Target, a TetR family transcriptional regulator C-terminal domain-containing protein from Actinomycetes: MLGEGPCQGLPDGRVRGQDPIGHVQAARHYAERYRNLRQFYEAVFSALAERGELTSPIEPAALATMTIALINGLQQQWLFDRDSVNVEGAIRTFLLSIIPGLAA

Starting design, a 77-residue minibinder: ELFFALSMEVALVILKKYAKRAKSKKDDKKDKKRFKKLLKELKKNIKGGDGDFGSLLKEVEKLIKDLDKDDDDDDDD

Backbone model:
């Protein structure tokens, strides 16, 4: 079985460690995407804070970090226990608590 | 990759709500420009990924176009 081409194992997944150079570049790319996403969320929360839309004095940078951590953690819990984790509901509840204007 | 897709969809929900409010309530042009700029930055984040975010990208582009489409904001200077 191992003698087959590069397409192997998982039908819905990609082959792990299939491209060592691409693997290093993917890790660097992932880190850059993560930083860019966090900076973008900070800009979103900063704009909302300037409009007086936030119920919390938490700084926009901290809110961005917290939101991203929440989304990441909820996704991981959902992967392990899909029936017990309501990812969208938890995110919505959190966001509504700090941005009540989302409900209007 | 699911993480990035979800994170961008969450951001789109926020920006969609406030972009429509800025347009609908005849807020200052400043407010429309603010959320248009954020939507453009969301677009850059979507394009910077190596996933298939085509439908998300189309929705963002539609919102940007809707903010530009109006008779009341012909000048962005």
């Amino acid at each position: 079985m191992l003698g087959e081409g590069p397409c192997q194992g998982l039908p819905d997944g990609r082959v792990r460690g299939q491209d060592p150079i691409g693997h290093v570049q993917a890790a660097r790319h992932y880190a850059e995407r993560y930083r860019n996403l966090r900076q973008f969320y900070e800009a979103v929360f900063s704009a909302l804070a300037e409009r007086g839309e936030l119920t919390s004095p938490i700084e926009p940078a901290a809110l961005a970090t917290m939101t991203i951590a929440l989304i990441n953690g909820l996704q991981q819990q959902w992967l392990f226990d899909r029936d017990s984790v309501n990812v969208e509901g938890a995110i919505r509840t959190f966001l509504l608590s700090i941005i009540p204007g989302l409900a209007a | 990759e699911l993480f990035f897709a979800l994170s961008m969809e969450v951001a789109l929900v926020i920006l969609k709500k406030y972009a429509k409010r800025a347009k609908s309530k005849k807020d200052d042009k400043k407010d429309k420009k603010r959320f248009k700029k954020l939507l453009k930055e969301l677009k850059k984040n979507i394009k910077g990924g190596d996933g298939d975010f085509g439908s998300l990208l189309k929705e963002v582009e539609k919102l940007i176009k809707d903010l530009d489409k109006d008779d009341d904001d012909d000048d962005d200077d």

The site was a largely helical target surface, with hydrophobic residues such as Leu37, Phe40, Val44, Ile71 and Ile91 flanked by Arg33 at one end and Glu50, Arg51 and Glu53 at the other. Binder helix 1 ran along it, while helix 2 covered the stretch from target Phe40 to Arg51.

All structures, gains, losses and neutral effects here were computed, not measured. Each variant was built on and compared with the incumbent, the best binder so far.

## Variant 1: Lys17 to Gly

Lys17, in binder helix 1, lay against target Leu102 and Ala104 and hydrogen-bonded to the Ala104 backbone. As a result of its substitution by Gly, predicted affinity was lost, and the starting design stayed. Gly17 only grazed Leu102, and binder Tyr18 lost its hydrogen bond to target Glu53. Lost side-chain contacts and glycine's weak helix preference may both have contributed.

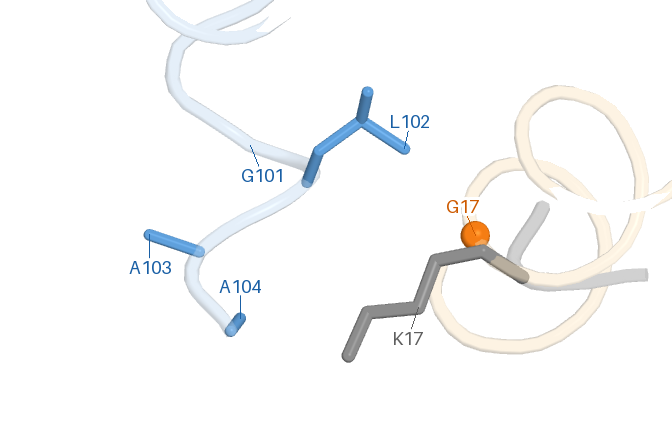
Lys17 (gray) to Gly (orange), with target Gly101, Leu102, Ala103 and Ala104 in blue. Dashes in these pictures mark polar contacts in a single prediction; the discussion ignores those that don't recur across predictions.

## Variant 2: Leu38 to Met

Leu38, in helix 2, rested on target Ala43 and Val44. Scoring Met here suggested poorer binding, so Leu stayed. Met38 kept both contacts and reached Ala47, while binder Glu1 lost its salt bridge to target Arg33. The local contacts did not explain the decline, though ordering a more flexible side chain may have carried a cost.

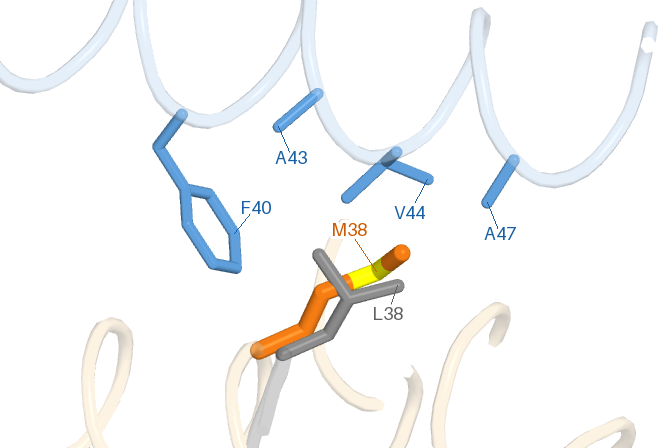
Leu38 to Met, with target Phe40, Ala43, Val44 and Ala47.

## Variant 3: Phe4 to Glu and Asn45 to Leu

Phe4, in helix 1, contacted target Tyr30, Arg33, Tyr34 and Leu37; Asn45, in helix 2, only brushed Asn36, Leu37 and Phe40. The two substitutions probably improved binding, according to the prediction, and this variant became the incumbent.

Glu4 gave up the aromatic packing but formed a salt bridge with target Arg33, which binder Glu1 relinquished. Leu45 settled against target Asn36 and Phe40 and made a backbone hydrogen bond to Arg33. Charge pairing and better nonpolar coverage of Phe40 were both plausible causes, but neither substitution was tried alone.

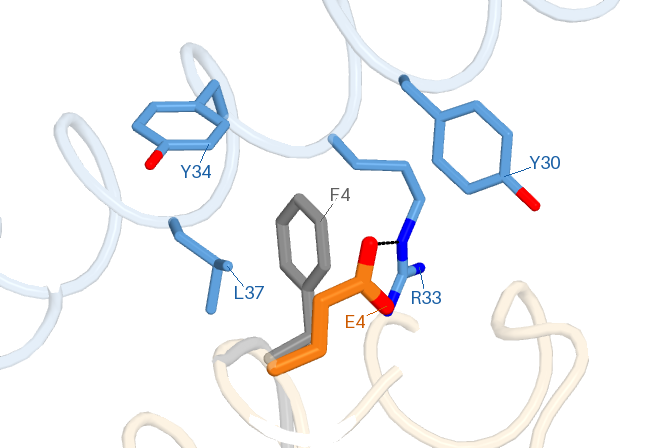
Phe4 to Glu, with target Tyr30, Arg33, Tyr34 and Leu37.

## Variant 4: Leu6 to Met

Leu6, in helix 1, sat against target Ile71 and Ile91. With Met, predicted binding persisted about unchanged relative to the incumbent, which was kept. Met6 additionally reached Gln75 and Val87, but binder Leu2 lost contact with Gln75, so packing may simply have been redistributed.

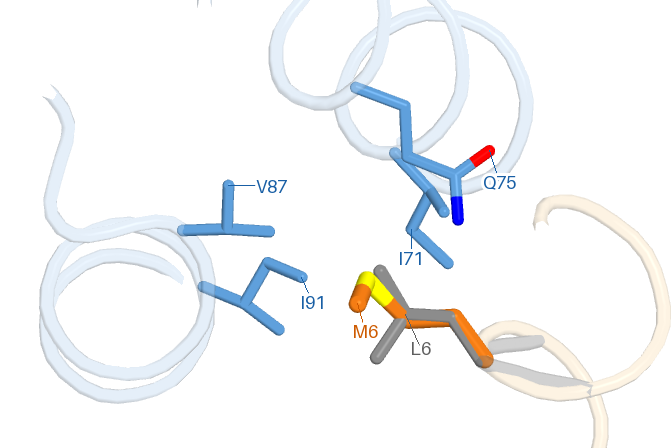
Leu6 to Met, with target Ile71, Gln75, Val87 and Ile91.

## Variant 5: Asp31 to Gln

Asp31, in helix 2, formed a salt bridge with target Arg51. With Gln in its place, computed affinity was neither gained nor lost, and Asp stayed. Gln31 still touched Arg51 without the charge pair, suggesting that this bridge contributed little.

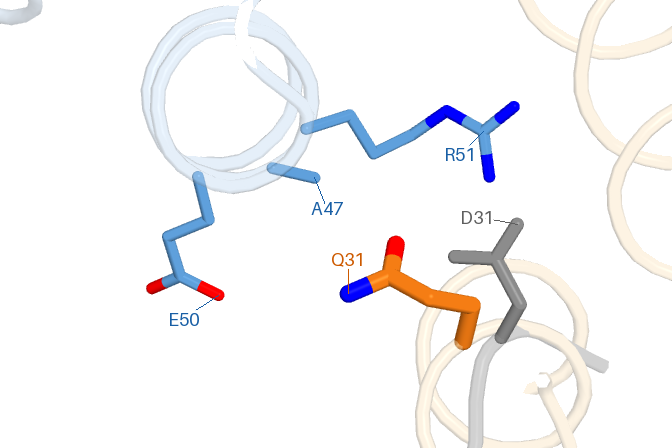
Asp31 to Gln, with target Ala47, Glu50 and Arg51.

## Variant 6: Ala22 to Met

Ala22, in helix 1, had no lasting target contact. Scoring Met suggested essentially unchanged binding, and the incumbent stood. Met22 reached target Arg51, but leaning on a flexible, charged side chain apparently offered little.

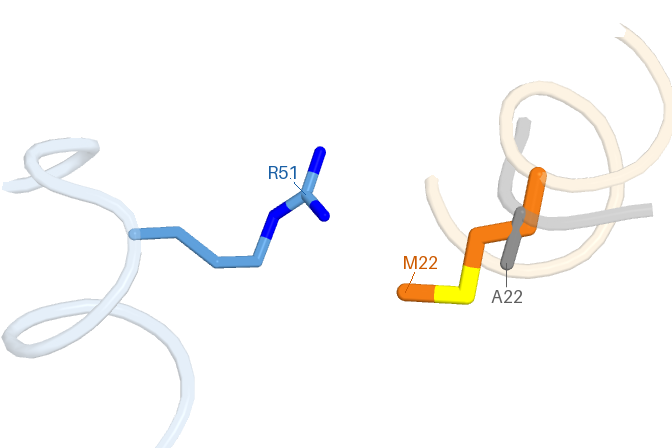
Ala22 to Met, with target Arg51.

## Variant 7: Leu6 to Met and Lys30 to Arg

Leu6 contacted target Ile71 and Ile91, whereas Lys30, in helix 2, had no steady partner on the target. The pair probably made no difference to modelled binding and was not kept. Met6 again added Gln75 and Val87, and Arg30 remained off the interface, consistent with the result for Met6 alone.

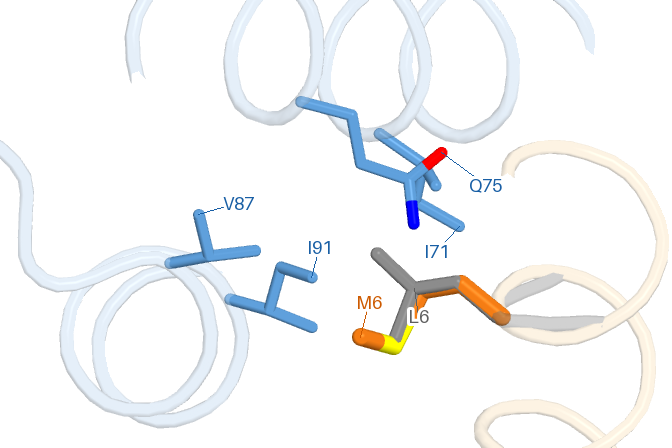
Leu6 to Met, shown beside target Ile71, Gln75, Val87 and Ile91.

## Variant 8: Lys26 to Gly

Lys26 lay in the loop between the binder helices, without stable target contact. Relative to the incumbent, predicted binding held level with Gly, and Lys was retained. Gly26 also stayed clear of the target, which likely explained the tolerance.

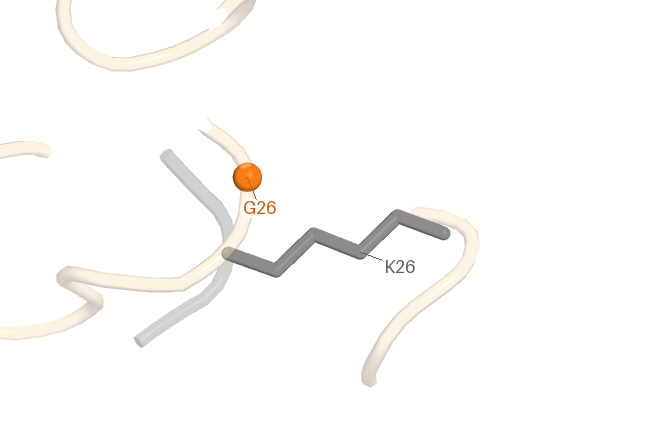
Lys26 to Gly, with no target residue near enough to draw.

## Variant 9: Glu1 to Arg and Arg21 to Met

Terminal Glu1 now only grazed target Tyr30. Arg21, in helix 1, hydrogen-bonded to the target Gly101 backbone but sat near the like-charged Arg51. The substitutions brought neither gain nor loss of predicted affinity and were dropped. Arg1 found no steady partner, and Met21 merely brushed Arg51. Relief of repulsion may have offset the lost hydrogen bond.

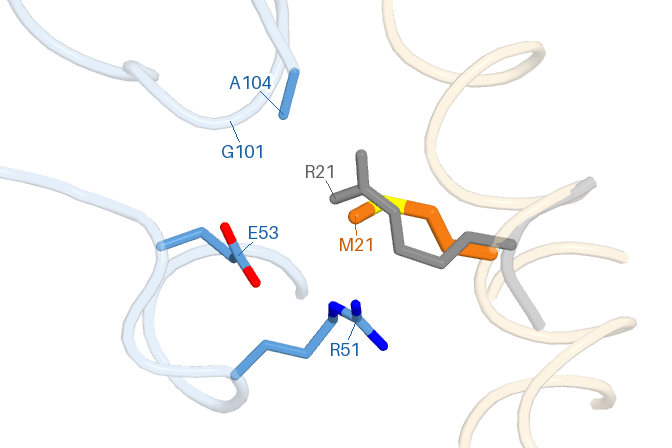
Arg21 to Met, with target Arg51, Glu53, Gly101 and Ala104.

## Variant 10: Leu6 to Ala

Leu6, still against target Ile71 and Ile91, was shortened to Ala. Scoring suggested about the same binding, and Leu stayed. Ala6 made only glancing contact with Ile71 and Gln75. Since Met was also neutral, side-chain packing here seemed to matter little.

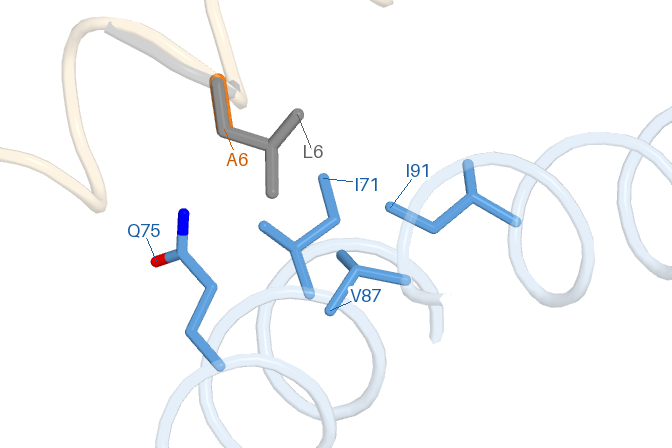
Leu6 to Ala, with target Ile71, Gln75, Val87 and Ile91.

## Variant 11: Ser7 to Asn

Ser7, in helix 1, touched target Leu37 and made a backbone hydrogen bond to Tyr41. Ser7 to Asn probably improved binding, as modelled, and was carried into the new incumbent.

Asn7 kept those contacts, reached target Ile68 and Ile71, and hydrogen-bonded to Asn72. Binder Phe3 traded packing against target Tyr34 and Leu37 for Gln75 and Leu79, while binder Leu45 gained Leu37. The larger amide likely filled space that Ser left open while meeting a polar partner in a mostly nonpolar patch.

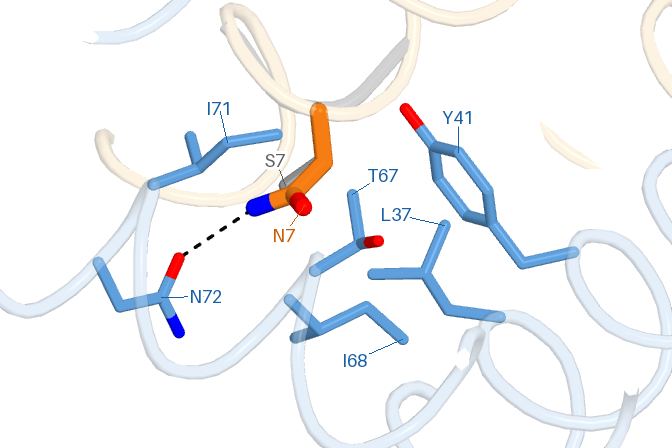
Ser7 to Asn, with target Leu37, Tyr41, Ile68, Ile71 and Asn72.

## Variant 12: Ala22 to Met

Ala22 still lacked steady target contact in the new incumbent. With Met, predicted binding again persisted about unchanged, and Ala stayed. Met22 touched target Arg51 as binder Tyr18 lost that contact, possibly an even exchange.

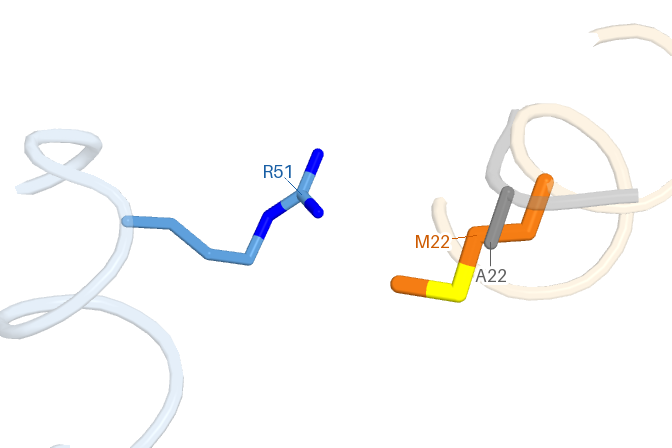
Ala22 to Met, shown beside target Arg51.

## Variant 13: Gly49 to Leu

Gly49, in the loop after helix 2, lightly touched target Arg33. As a result of substituting Leu, expected affinity neither rose nor fell, and the incumbent remained. Leu49 found no stable contact, so its added bulk apparently went unused. Binder Leu45 lost its backbone hydrogen bond to Arg33 without evident net cost.

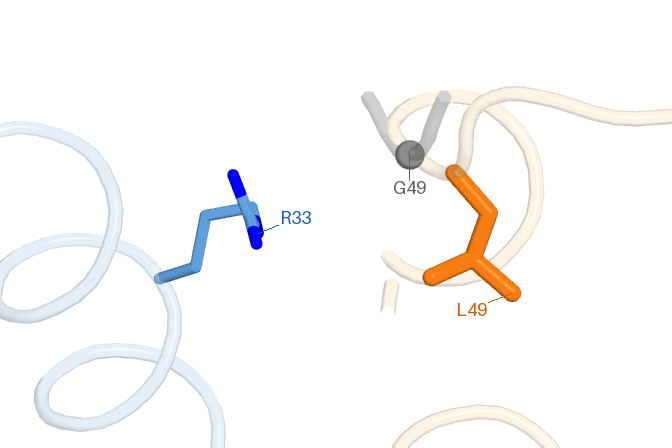
Gly49 to Leu, with target Arg33.

## Variant 14: Ala11 to Gly and Leu38 to Ile

Ala11, in helix 1, lay against target Phe40 and Tyr41, with a backbone hydrogen bond to the latter; Leu38 covered Ala43 and Val44. Scoring the pair suggested roughly unchanged binding, and neither was adopted. Gly11 kept only the hydrogen bond, while Ile38 held both its contacts and added Phe40. The effects may have cancelled, or both may have been small.

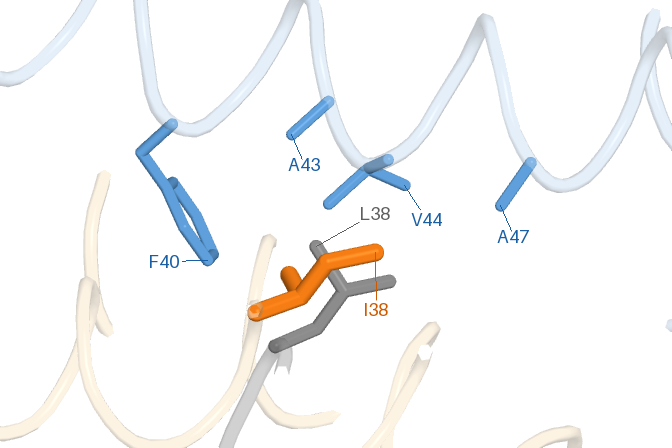
Leu38 to Ile, with target Phe40, Ala43, Val44 and Ala47.

## Variant 15: Leu45 to Met

Leu45 covered target Asn36, Leu37 and Phe40 and made a backbone hydrogen bond to Arg33. Met probably impaired binding, by the computed estimate, so Leu stayed. Met45 retained only Leu37 and Phe40. Because variant 13 had tolerated losing the same hydrogen bond, a poorer fit than branched Leu seemed the likelier cause.

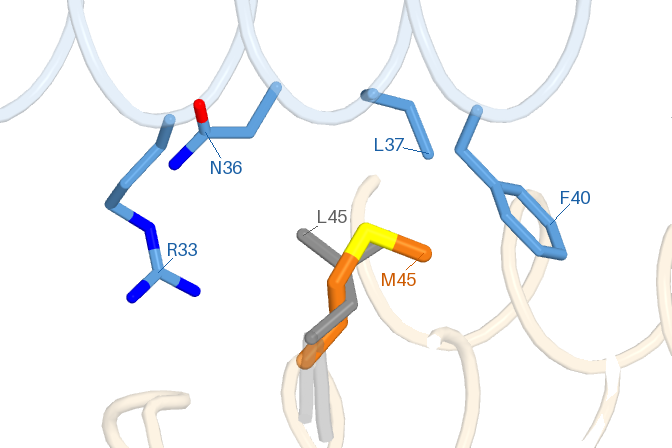
Leu45 to Met, with target Arg33, Asn36, Leu37 and Phe40.

## Variant 16: Tyr18 to Leu and Gly49 to Ser

Tyr18, in helix 1, contacted target Leu48, Arg51, Glu53 and Ile99 and hydrogen-bonded to Glu53; Gly49 skimmed Arg33. With both substitutions, predicted binding deteriorated relative to the incumbent, which was kept. Leu18 reached only Leu48, and binder Ile14 and Leu15 lost target Ile99 and Val44, respectively. Ser49 still skimmed Arg33. The contacts pointed to the missing ring and hydroxyl, although that substitution was not isolated.

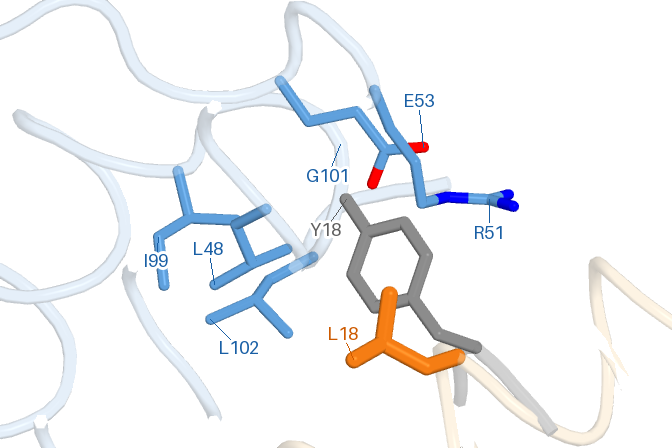
Tyr18 to Leu, with target Leu48, Arg51, Glu53 and Ile99.

## The final design

The overall best was variant 11: ELFEALNMEVALVILKKYAKRAKSKKDDKKDKKRFKKLLKELKKLIKGGDGDFGSLLKEVEKLIKDLDKDDDDDDDD

It carried Phe4 to Glu, Ser7 to Asn and Asn45 to Leu. Its predicted binding was far better than the starting design's, and its interface was modelled with confidence.

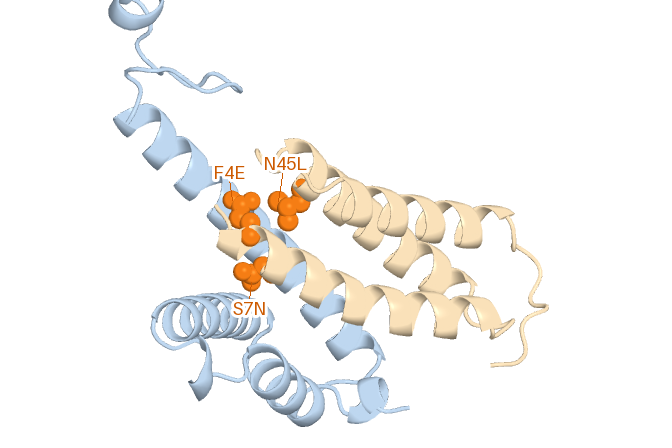
The final complex, with the target pale blue, the binder pale orange and the substituted side chains as orange spheres.

## What the target wants from a binder

The predictions favored a nonpolar face, formed by binder Phe3, Val10, Ala11, Ile14, Leu15, Leu38, Leu42 and Leu45, though several of these were never varied. Within it, they favored an amide at position 7 that reached target Asn72, the only gain traced to a single substitution. An acid at position 4, facing target Arg33, and Leu at 45, over target Phe40, were favored as a pair. At the other end, they preferred a long Lys at 17 against the target's C-terminus and, less certainly, Tyr at 18 for both packing and a hydrogen bond to target Glu53.

The predictions argued against Gly at 17, Met in place of Leu at 38 or 45, and probably Leu at 18. The changes tried at binder positions 6, 22, 26 and 31 made little difference, and extra contacts alone were no reliable sign of better predicted binding.